Client: The target is a YdhG-like domain-containing protein: MKTYKDINEYIKAIPKEFSPKVKEMREISKKLVPRGVESIKYGMPTIELNGKNFIHFASMKGHLGFYPAPSGIKAVEEELKKKGISFSKGCIRFPYDKPLPVPLITKVIKFRLKEEKSK

The starting minibinder is: QEELIQQIKDIISQIKLAIQIFIDMIENGDEFDAEIFKEFMEELKKLIKKLKKKVKKLKKKKKKQ

Predicted complex (target, then binder):
């Protein structure tokens, strides 16, 4: 298993069929979290905010994994169930063969941003 | 005192987040190697050290009250 210097190196190393969704998630994150700092943690593209890990995302074998923290997932849990989007307590699993649900991702990230602001 | 309590809560939240990511990776059947596991354990050790330091400061302030 590999570690990477940065997200650019990560994207170059993954299979090309998976890179478009990682790039898309990265662009969504940059737009919504302009003060976020990019890094690699646990082998995954990571956005840090206020010196803390804020969100992670990574190409997995069967899906794009999105790790927005359990509170972010709980905030949209009913919509995930209604749309049949697979998730666990800390991970939302986006299939490669479907478009990313940008409005849902936006809701999750905005919820997490609001949590950080109230600290 | 309230700022210190909030700092303690933030550290606990970071610890919970790290542990949950690891649980989710296992549940997803995602591969990870000894190097990633070592990075995870080092992150936890750093957070636990921070937490111990903050709790010690809180105990000192409570004794002065």
């Amino acid at each position: 298993m590999k570690t990477y210097k940065d997200i650019n190196e990560y994207i170059k190393a993954i299979p090309k069929e998976f890179s478009p969704k990682v790039k898309e998630m990265r662009e969504i994150s940059k737009k919504l979290v302009p003060r976020g700092v990019e890094s690699i943690k646990y082998g995954m593209p990571t956005i840090e905010l206020n010196g803390k890990n804020f969100i992670h995302f990574a190409s997995m074998k069967g899906h794009l994994g999105f790790y927005p923290a359990p509170s972010g997932i709980k905030a949209v849990e009913e919509e995930l169930k209604k749309k049949g989007i697979s998730f666990s307590k800390g991970c939302i699993r986006f299939p490669y063969d479907k478009p990313l649900p940008v409005p849902l991702i936006t809701k999750v990230i905005k919820f997490r941003l609001k949590e950080e602001k109230s600290k | 005192q309230e700022e210190l309590i909030q700092q303690i809560k933030d550290i606990i939240s970071q610890i919970k987040l790290a542990i949950q990511i690891f649980i989710d990776m296992i549940e997803n059947g995602d591969e990870f190697d000894a190097e990633i596991f070592k990075e995870f354990m080092e992150e936890l050790k750093k957070l636990i050290k921070k937490l111990k330091k903050k709790v010690k400061k809180l105990k000192k302030k409570k004794k002065k009250q």

Consultant: All structures and binding effects here are computed estimates that await experimental confirmation.

Client: Tell me plainly whether the binder mutations Met25Tyr and Asp33Met together help or harm binding.

Consultant: They harm predicted binding severely. In the starting binder, Met25 on helix 1 rests against target Met44, and loop residue Asp33 hydrogen-bonds to the backbone of target Met1. The variant has no reliable bound arrangement, so neither mutation can be singled out.

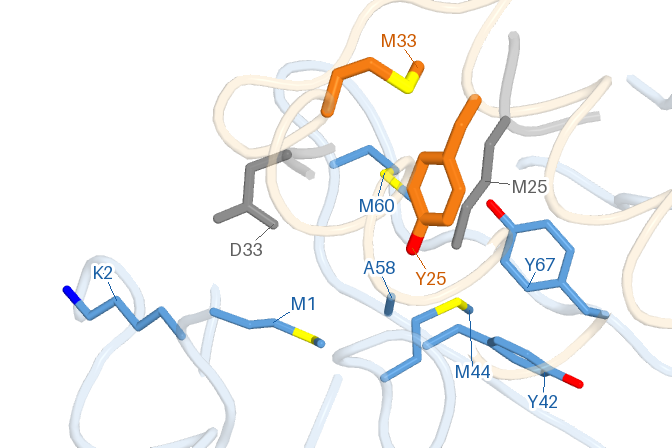
Met25Tyr and Asp33Met near target Met1, Tyr42 and Met44, with old side chains gray, new ones orange and target residues blue. In every panel, a dashed line is a polar contact in that particular model; the description keeps to bonds found in a majority of the models.

Client: Should Leu17Gln and Asp30Ile go into affinity maturation?

Consultant: Yes; they boost predicted binding, and this variant becomes the parent sequence. On helix 1, Gln17 keeps leucine's contact with target Ala69 and adds a hydrogen bond to the target's Asn53 backbone. In the loop, Ile30 gives up a hydrogen bond to target Tyr67 but touches target Met1 as well as Met60. A hydrophobic side chain plausibly suits those methionines, though either mutation could be responsible.

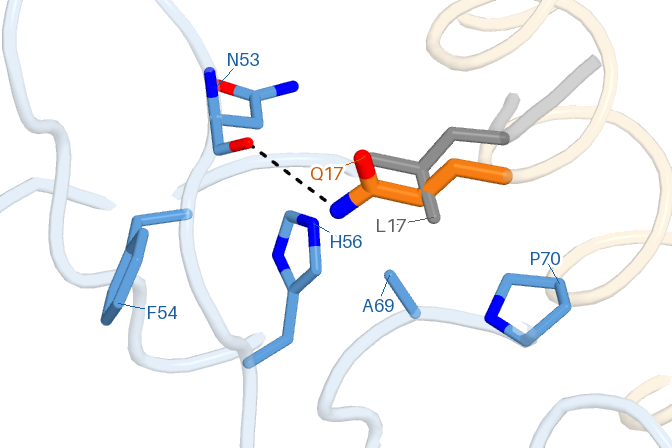
Leu17Gln beside target Asn53, Phe54 and Ala69.

Client: Say what Glu39Leu does to the interaction.

Consultant: It greatly loosens the modelled interaction. Glu39, on helix 2, lies against target Lys41 and Tyr42 and hydrogen-bonds to the latter's backbone. Leucine's side chain cannot make that bond and only grazes target Thr3, suggesting that a polar anchor is lost.

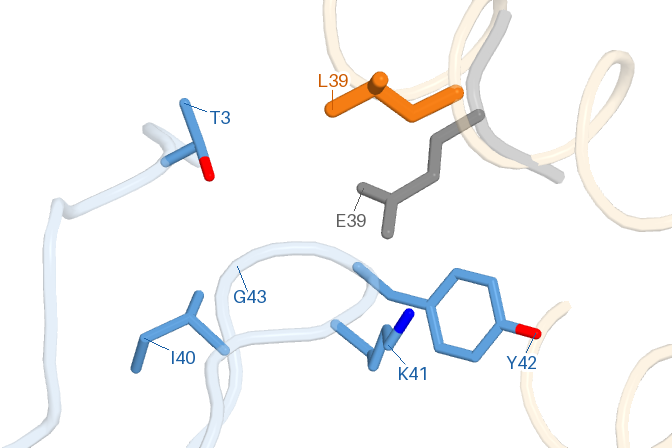
Glu39Leu with target Thr3, Lys41 and Tyr42.

Client: Would the Ile21Leu variant bind better or worse than the parent sequence?

Consultant: Worse, by prediction. Both side chains reach from helix 1 to target Tyr42, Met44, His56 and Tyr67, so those contacts don't explain it. Nearby hydrogen bonds shift, with binder Gln17 losing its bond to target Asn53 while others form. Perhaps leucine's different branching changes how the helix sits.

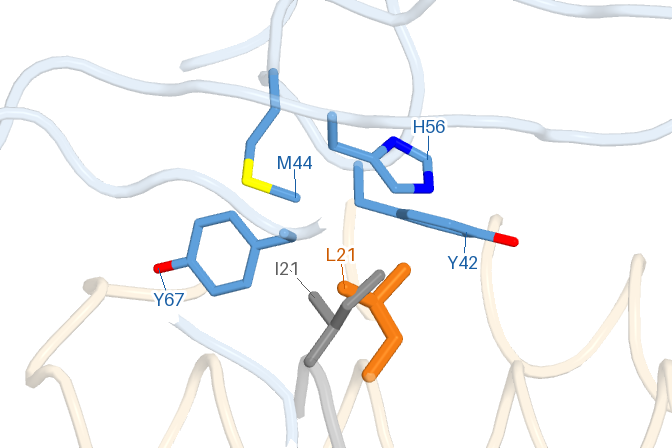
Ile21Leu among target Tyr42, Met44, His56 and Tyr67.

Client: Does the Gln17Phe variant lose affinity?

Consultant: No, it gains predicted affinity and becomes the parent sequence. Glutamine's hydrogen bond goes, but the ring nestles among target Asn53, Phe54, His56, Tyr67, Pro68, Ala69 and Pro70. Aromatic and proline rings make good partners for phenylalanine, and filling this pocket probably outweighs the lost bond.

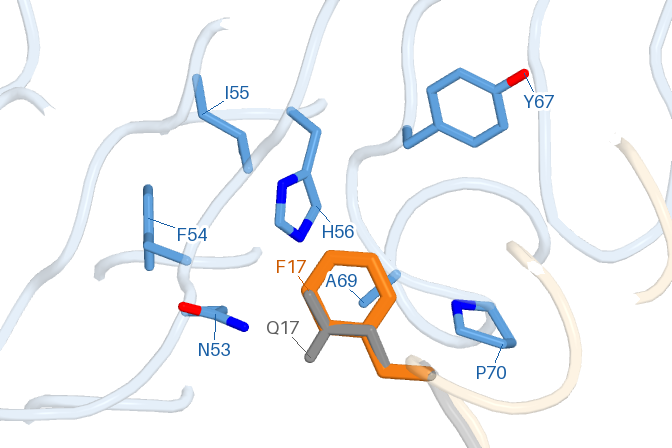
Gln17Phe with target Phe54, His56, Tyr67 and Pro70.

Client: In the computational model, do Phe32Leu and Glu39Tyr tighten or loosen the complex?

Consultant: They loosen the modelled complex. Binder Tyr39 still meets target Lys41 and Tyr42 but lacks glutamate's hydrogen bond. In the binder's loop, Leu32 loses phenylalanine's faint contact with target Met1, and Ile30, Glu31 and Asp33 lose their links to that residue too. Either site could account for the decline.

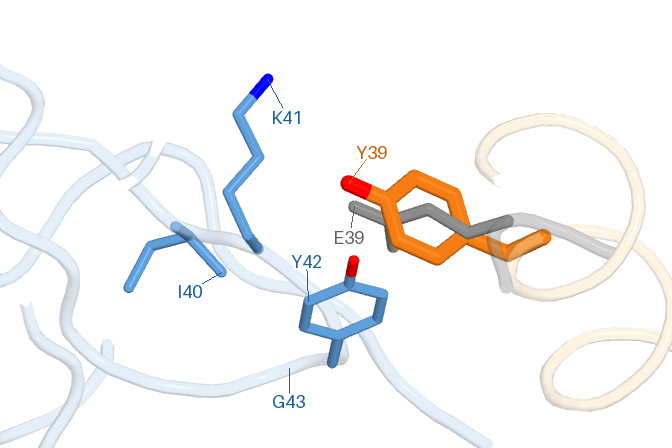
Glu39Tyr beside target Lys41, Tyr42 and Gly43.

Client: Does Phe17Ile help or harm binding?

Consultant: It does great harm to predicted binding. Of the pocket that phenylalanine occupies, isoleucine reaches only target Ala69. Being hydrophobic is evidently not enough here; the ring's size and flat shape seem to matter.

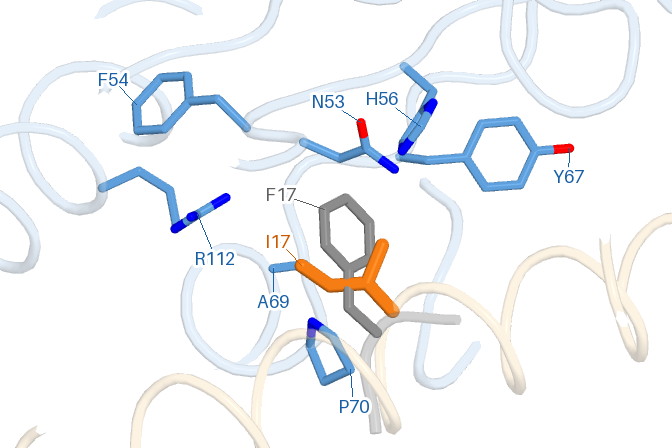
Phe17Ile near target Phe54, His56 and Ala69.

Client: Should Gln6Thr, Ile36Leu and Phe40Tyr go into affinity maturation?

Consultant: Optional; predicted binding is about the same, so the parent sequence stays. On helix 1, Thr6 gives up only a glancing contact with target Lys119. On helix 2, Leu36 keeps target Lys2, Thr3 and Tyr42 and adds Met1 and Gly43, while binder Tyr40 meets target Tyr42 as phenylalanine does. These conservative swaps appear tolerated together.

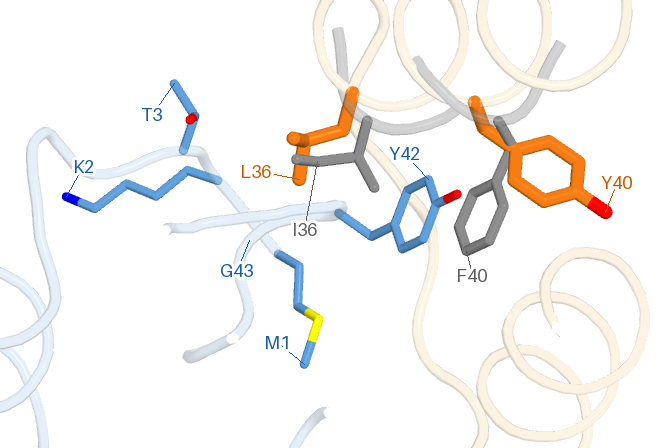
Ile36Leu and Phe40Tyr with target Met1, Lys2, Thr3 and Tyr42.

Client: What do Phe17Asn and Phe32Leu do to the interaction?

Consultant: They loosen it sharply in the prediction. Small, polar Asn17 retains only target Ala69 and Pro70, and binder Leu32 has no steady partner. The emptied pocket is the likelier cause, given the Phe17Ile trial, but this pair doesn't isolate it.

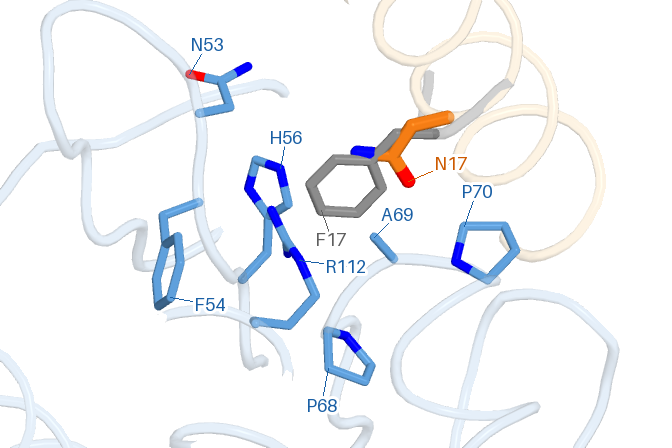
Phe17Asn near target Phe54, Ala69 and Pro70.

Client: Would a variant with Gln6Tyr, Ile21Tyr and Asp24Leu bind better or worse?

Consultant: Far worse, by prediction, with no dependable placement on the target. In the parent sequence, Gln6 is peripheral, but Asp24 on helix 1 hydrogen-bonds to target Tyr67 and forms a salt bridge with target Arg93. Leucine can do neither, and tyrosine may overcrowd the space binder Ile21 fills. Their separate effects are unknown.

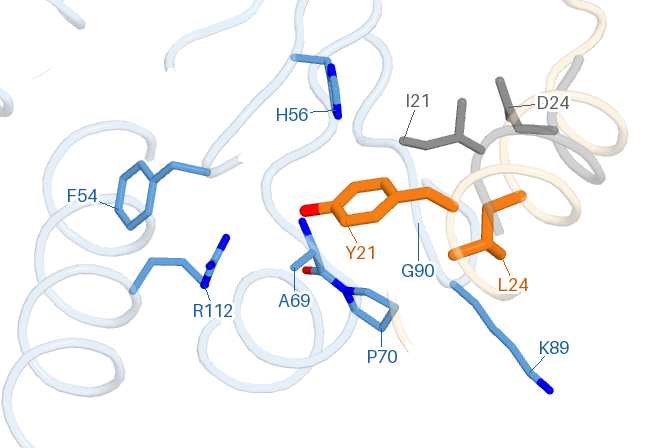
Ile21Tyr and Asp24Leu with target His56, Pro70, Lys89 and Gly90.

Client: Does the Asp33Glu variant lose affinity?

Consultant: No, predicted affinity is preserved, and the parent sequence stays. This loop position bonds to target Met1 backbone to backbone, which either residue can do. The longer glutamate also reaches target Lys2, without evident benefit.

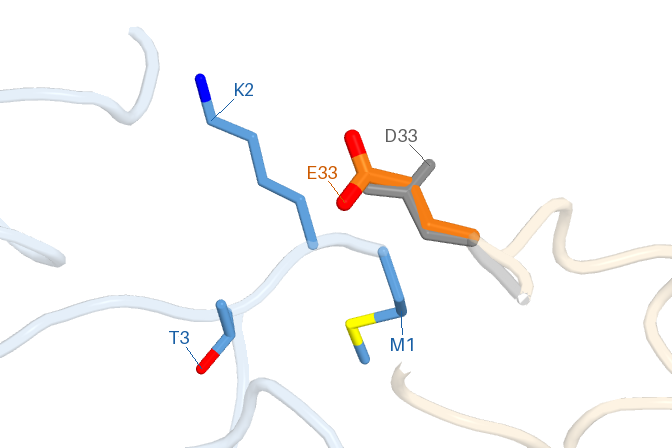
Asp33Glu beside target Met1, Lys2 and Thr3.

Client: Does Phe17Met tighten or loosen the modelled complex?

Consultant: It loosens the modelled complex. Methionine touches target Ile55 and Ala69 but misses the aromatic residues and prolines around phenylalanine. It costs less than isoleucine, perhaps because its longer, flexible chain fills part of the pocket.

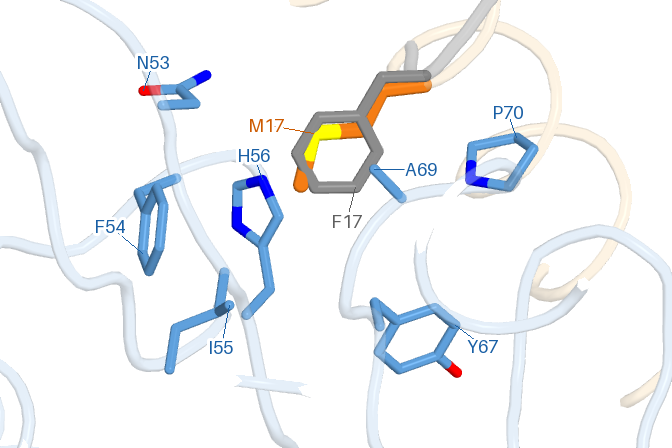
Phe17Met with target Ile55, His56 and Ala69.

Client: Tell me plainly whether Glu31Met helps or harms.

Consultant: Neither, really, in the prediction, so it isn't carried forward. This loop residue also bonds through its backbone to the backbone of target Met1. The bond survives, which probably explains why the swap matters so little.

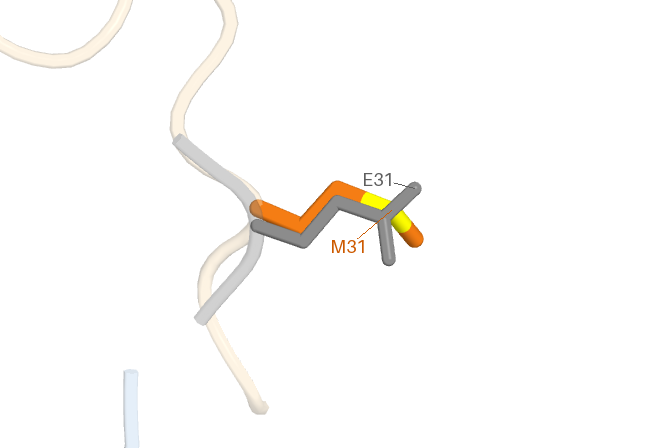
Glu31Met, with no target residue close enough to be drawn.

Client: Should Gln14Lys and Ile21Ala go into affinity maturation?

Consultant: No; they badly undermine predicted binding, leaving no convincing bound structure. Gln14, on helix 1, touches target Lys52, so a lysine there may be repelled. Alanine at binder position 21 would likely leave a gap beside target Tyr42 and His56. Either could be responsible.

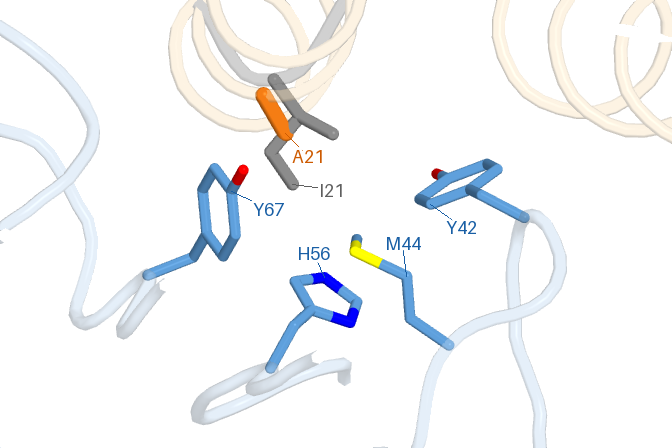
Ile21Ala among target Tyr42, Met44, His56 and Tyr67.

Client: Say what Lys16Glu, Gln20Tyr and Met25Phe do to the interaction.

Consultant: Together these helix 1 mutations tighten the modelled interaction, and all three enter the parent sequence. Phe25 keeps methionine's contact with target Met44 and adds target Met1 and Tyr42. Binder Tyr20 lies against target Pro70 and Lys89, as glutamine does, and binder position 16 still only brushes that proline. Broader hydrophobic packing by Phe25 is a plausible reason, but no mutation is tested alone. The earlier variant with tyrosine there may suffer from its added hydroxyl or from the accompanying Asp33Met.

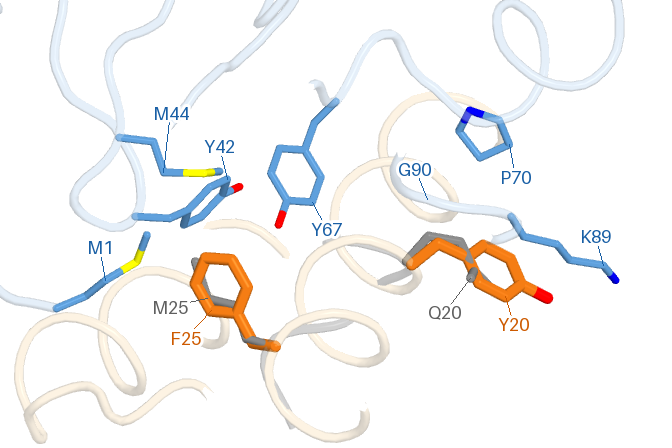
Met25Phe and Gln20Tyr with target Met1, Tyr42, Met44, Pro70 and Lys89.

Client: Would the variant with Asp24Ile and Phe40Tyr bind better or worse?

Consultant: Much worse, by prediction. Binder Ile24 still touches target Tyr67 and Cys91, but loses aspartate's hydrogen bonds to target Tyr67 and Ser88 and its salt bridge with Arg93. Binder Tyr40 keeps its contact with target Tyr42 and is tolerated in an earlier combination, so the lost polar network is the likelier cause.

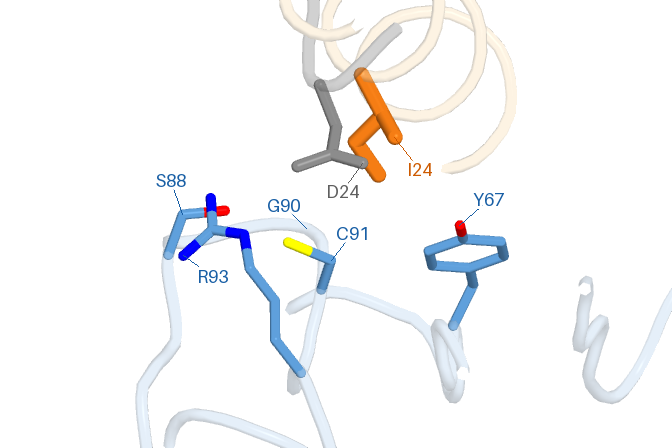
Asp24Ile beside target Tyr67, Ser88 and Arg93.

Client: Does a variant with Phe17Thr, Ile21Glu and Asn28His gain or lose affinity?

Consultant: It loses a great deal of predicted affinity and finds no credible binding position. Threonine removes the binder's pocket-filling ring, and glutamate puts a charge where Ile21 meets target Tyr42, His56 and Tyr67. Both probably matter more than replacing Asn28 on helix 1, which only skims target His63 and Arg93.

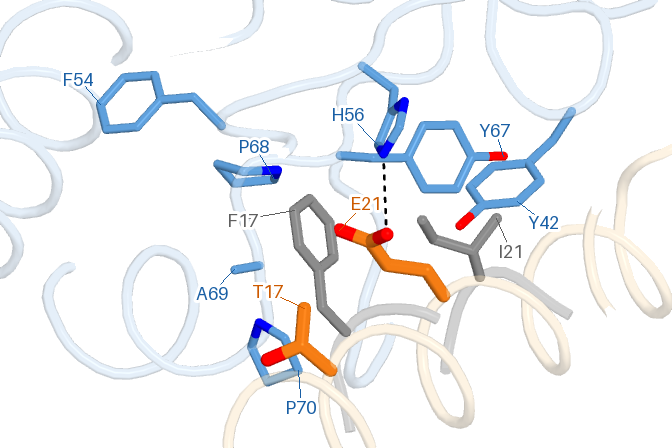
Phe17Thr and Ile21Glu with target Tyr42, Phe54, His56 and Tyr67.

Client: Which design comes out best overall?

Consultant: The one carrying Lys16Glu, Leu17Phe, Gln20Tyr, Met25Phe and Asp30Ile, predicted to bind far better than the start: QEELIQQIKDIISQIEFAIYIFIDFIENGIEFDAEIFKEFMEELKKLIKKLKKKVKKLKKKKKKQ

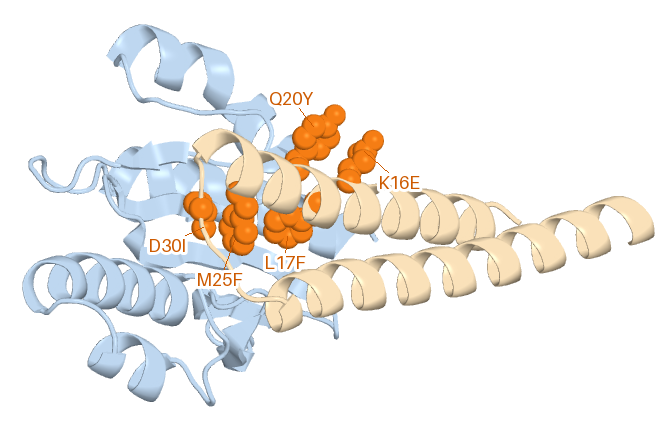
The final complex, with the target pale blue, the binder pale orange and side chains that differ from the start as orange spheres.

Client: What does this target want from a binder?

Consultant: The predictions favor a helix 1 with phenylalanine at 17, filling the pocket around target Phe54, His56 and Pro70, and isoleucine at 21 against target Tyr42 and Tyr67. They favor acidic anchors too: Asp24 for target Tyr67, Ser88 and Arg93, and Glu39 for the backbone of target Tyr42. Binder Tyr20, Phe25 and Ile30 look useful, though the evidence comes only from combinations. Positions 31 and 33 tolerate Glu31Met and Asp33Glu, and 6, 36 and 40 accept conservative swaps together. The predictions argue against smaller, non-aromatic residues at 17, reshaping 21, and trading the polar bonds at 24 or 39 for hydrophobic bulk.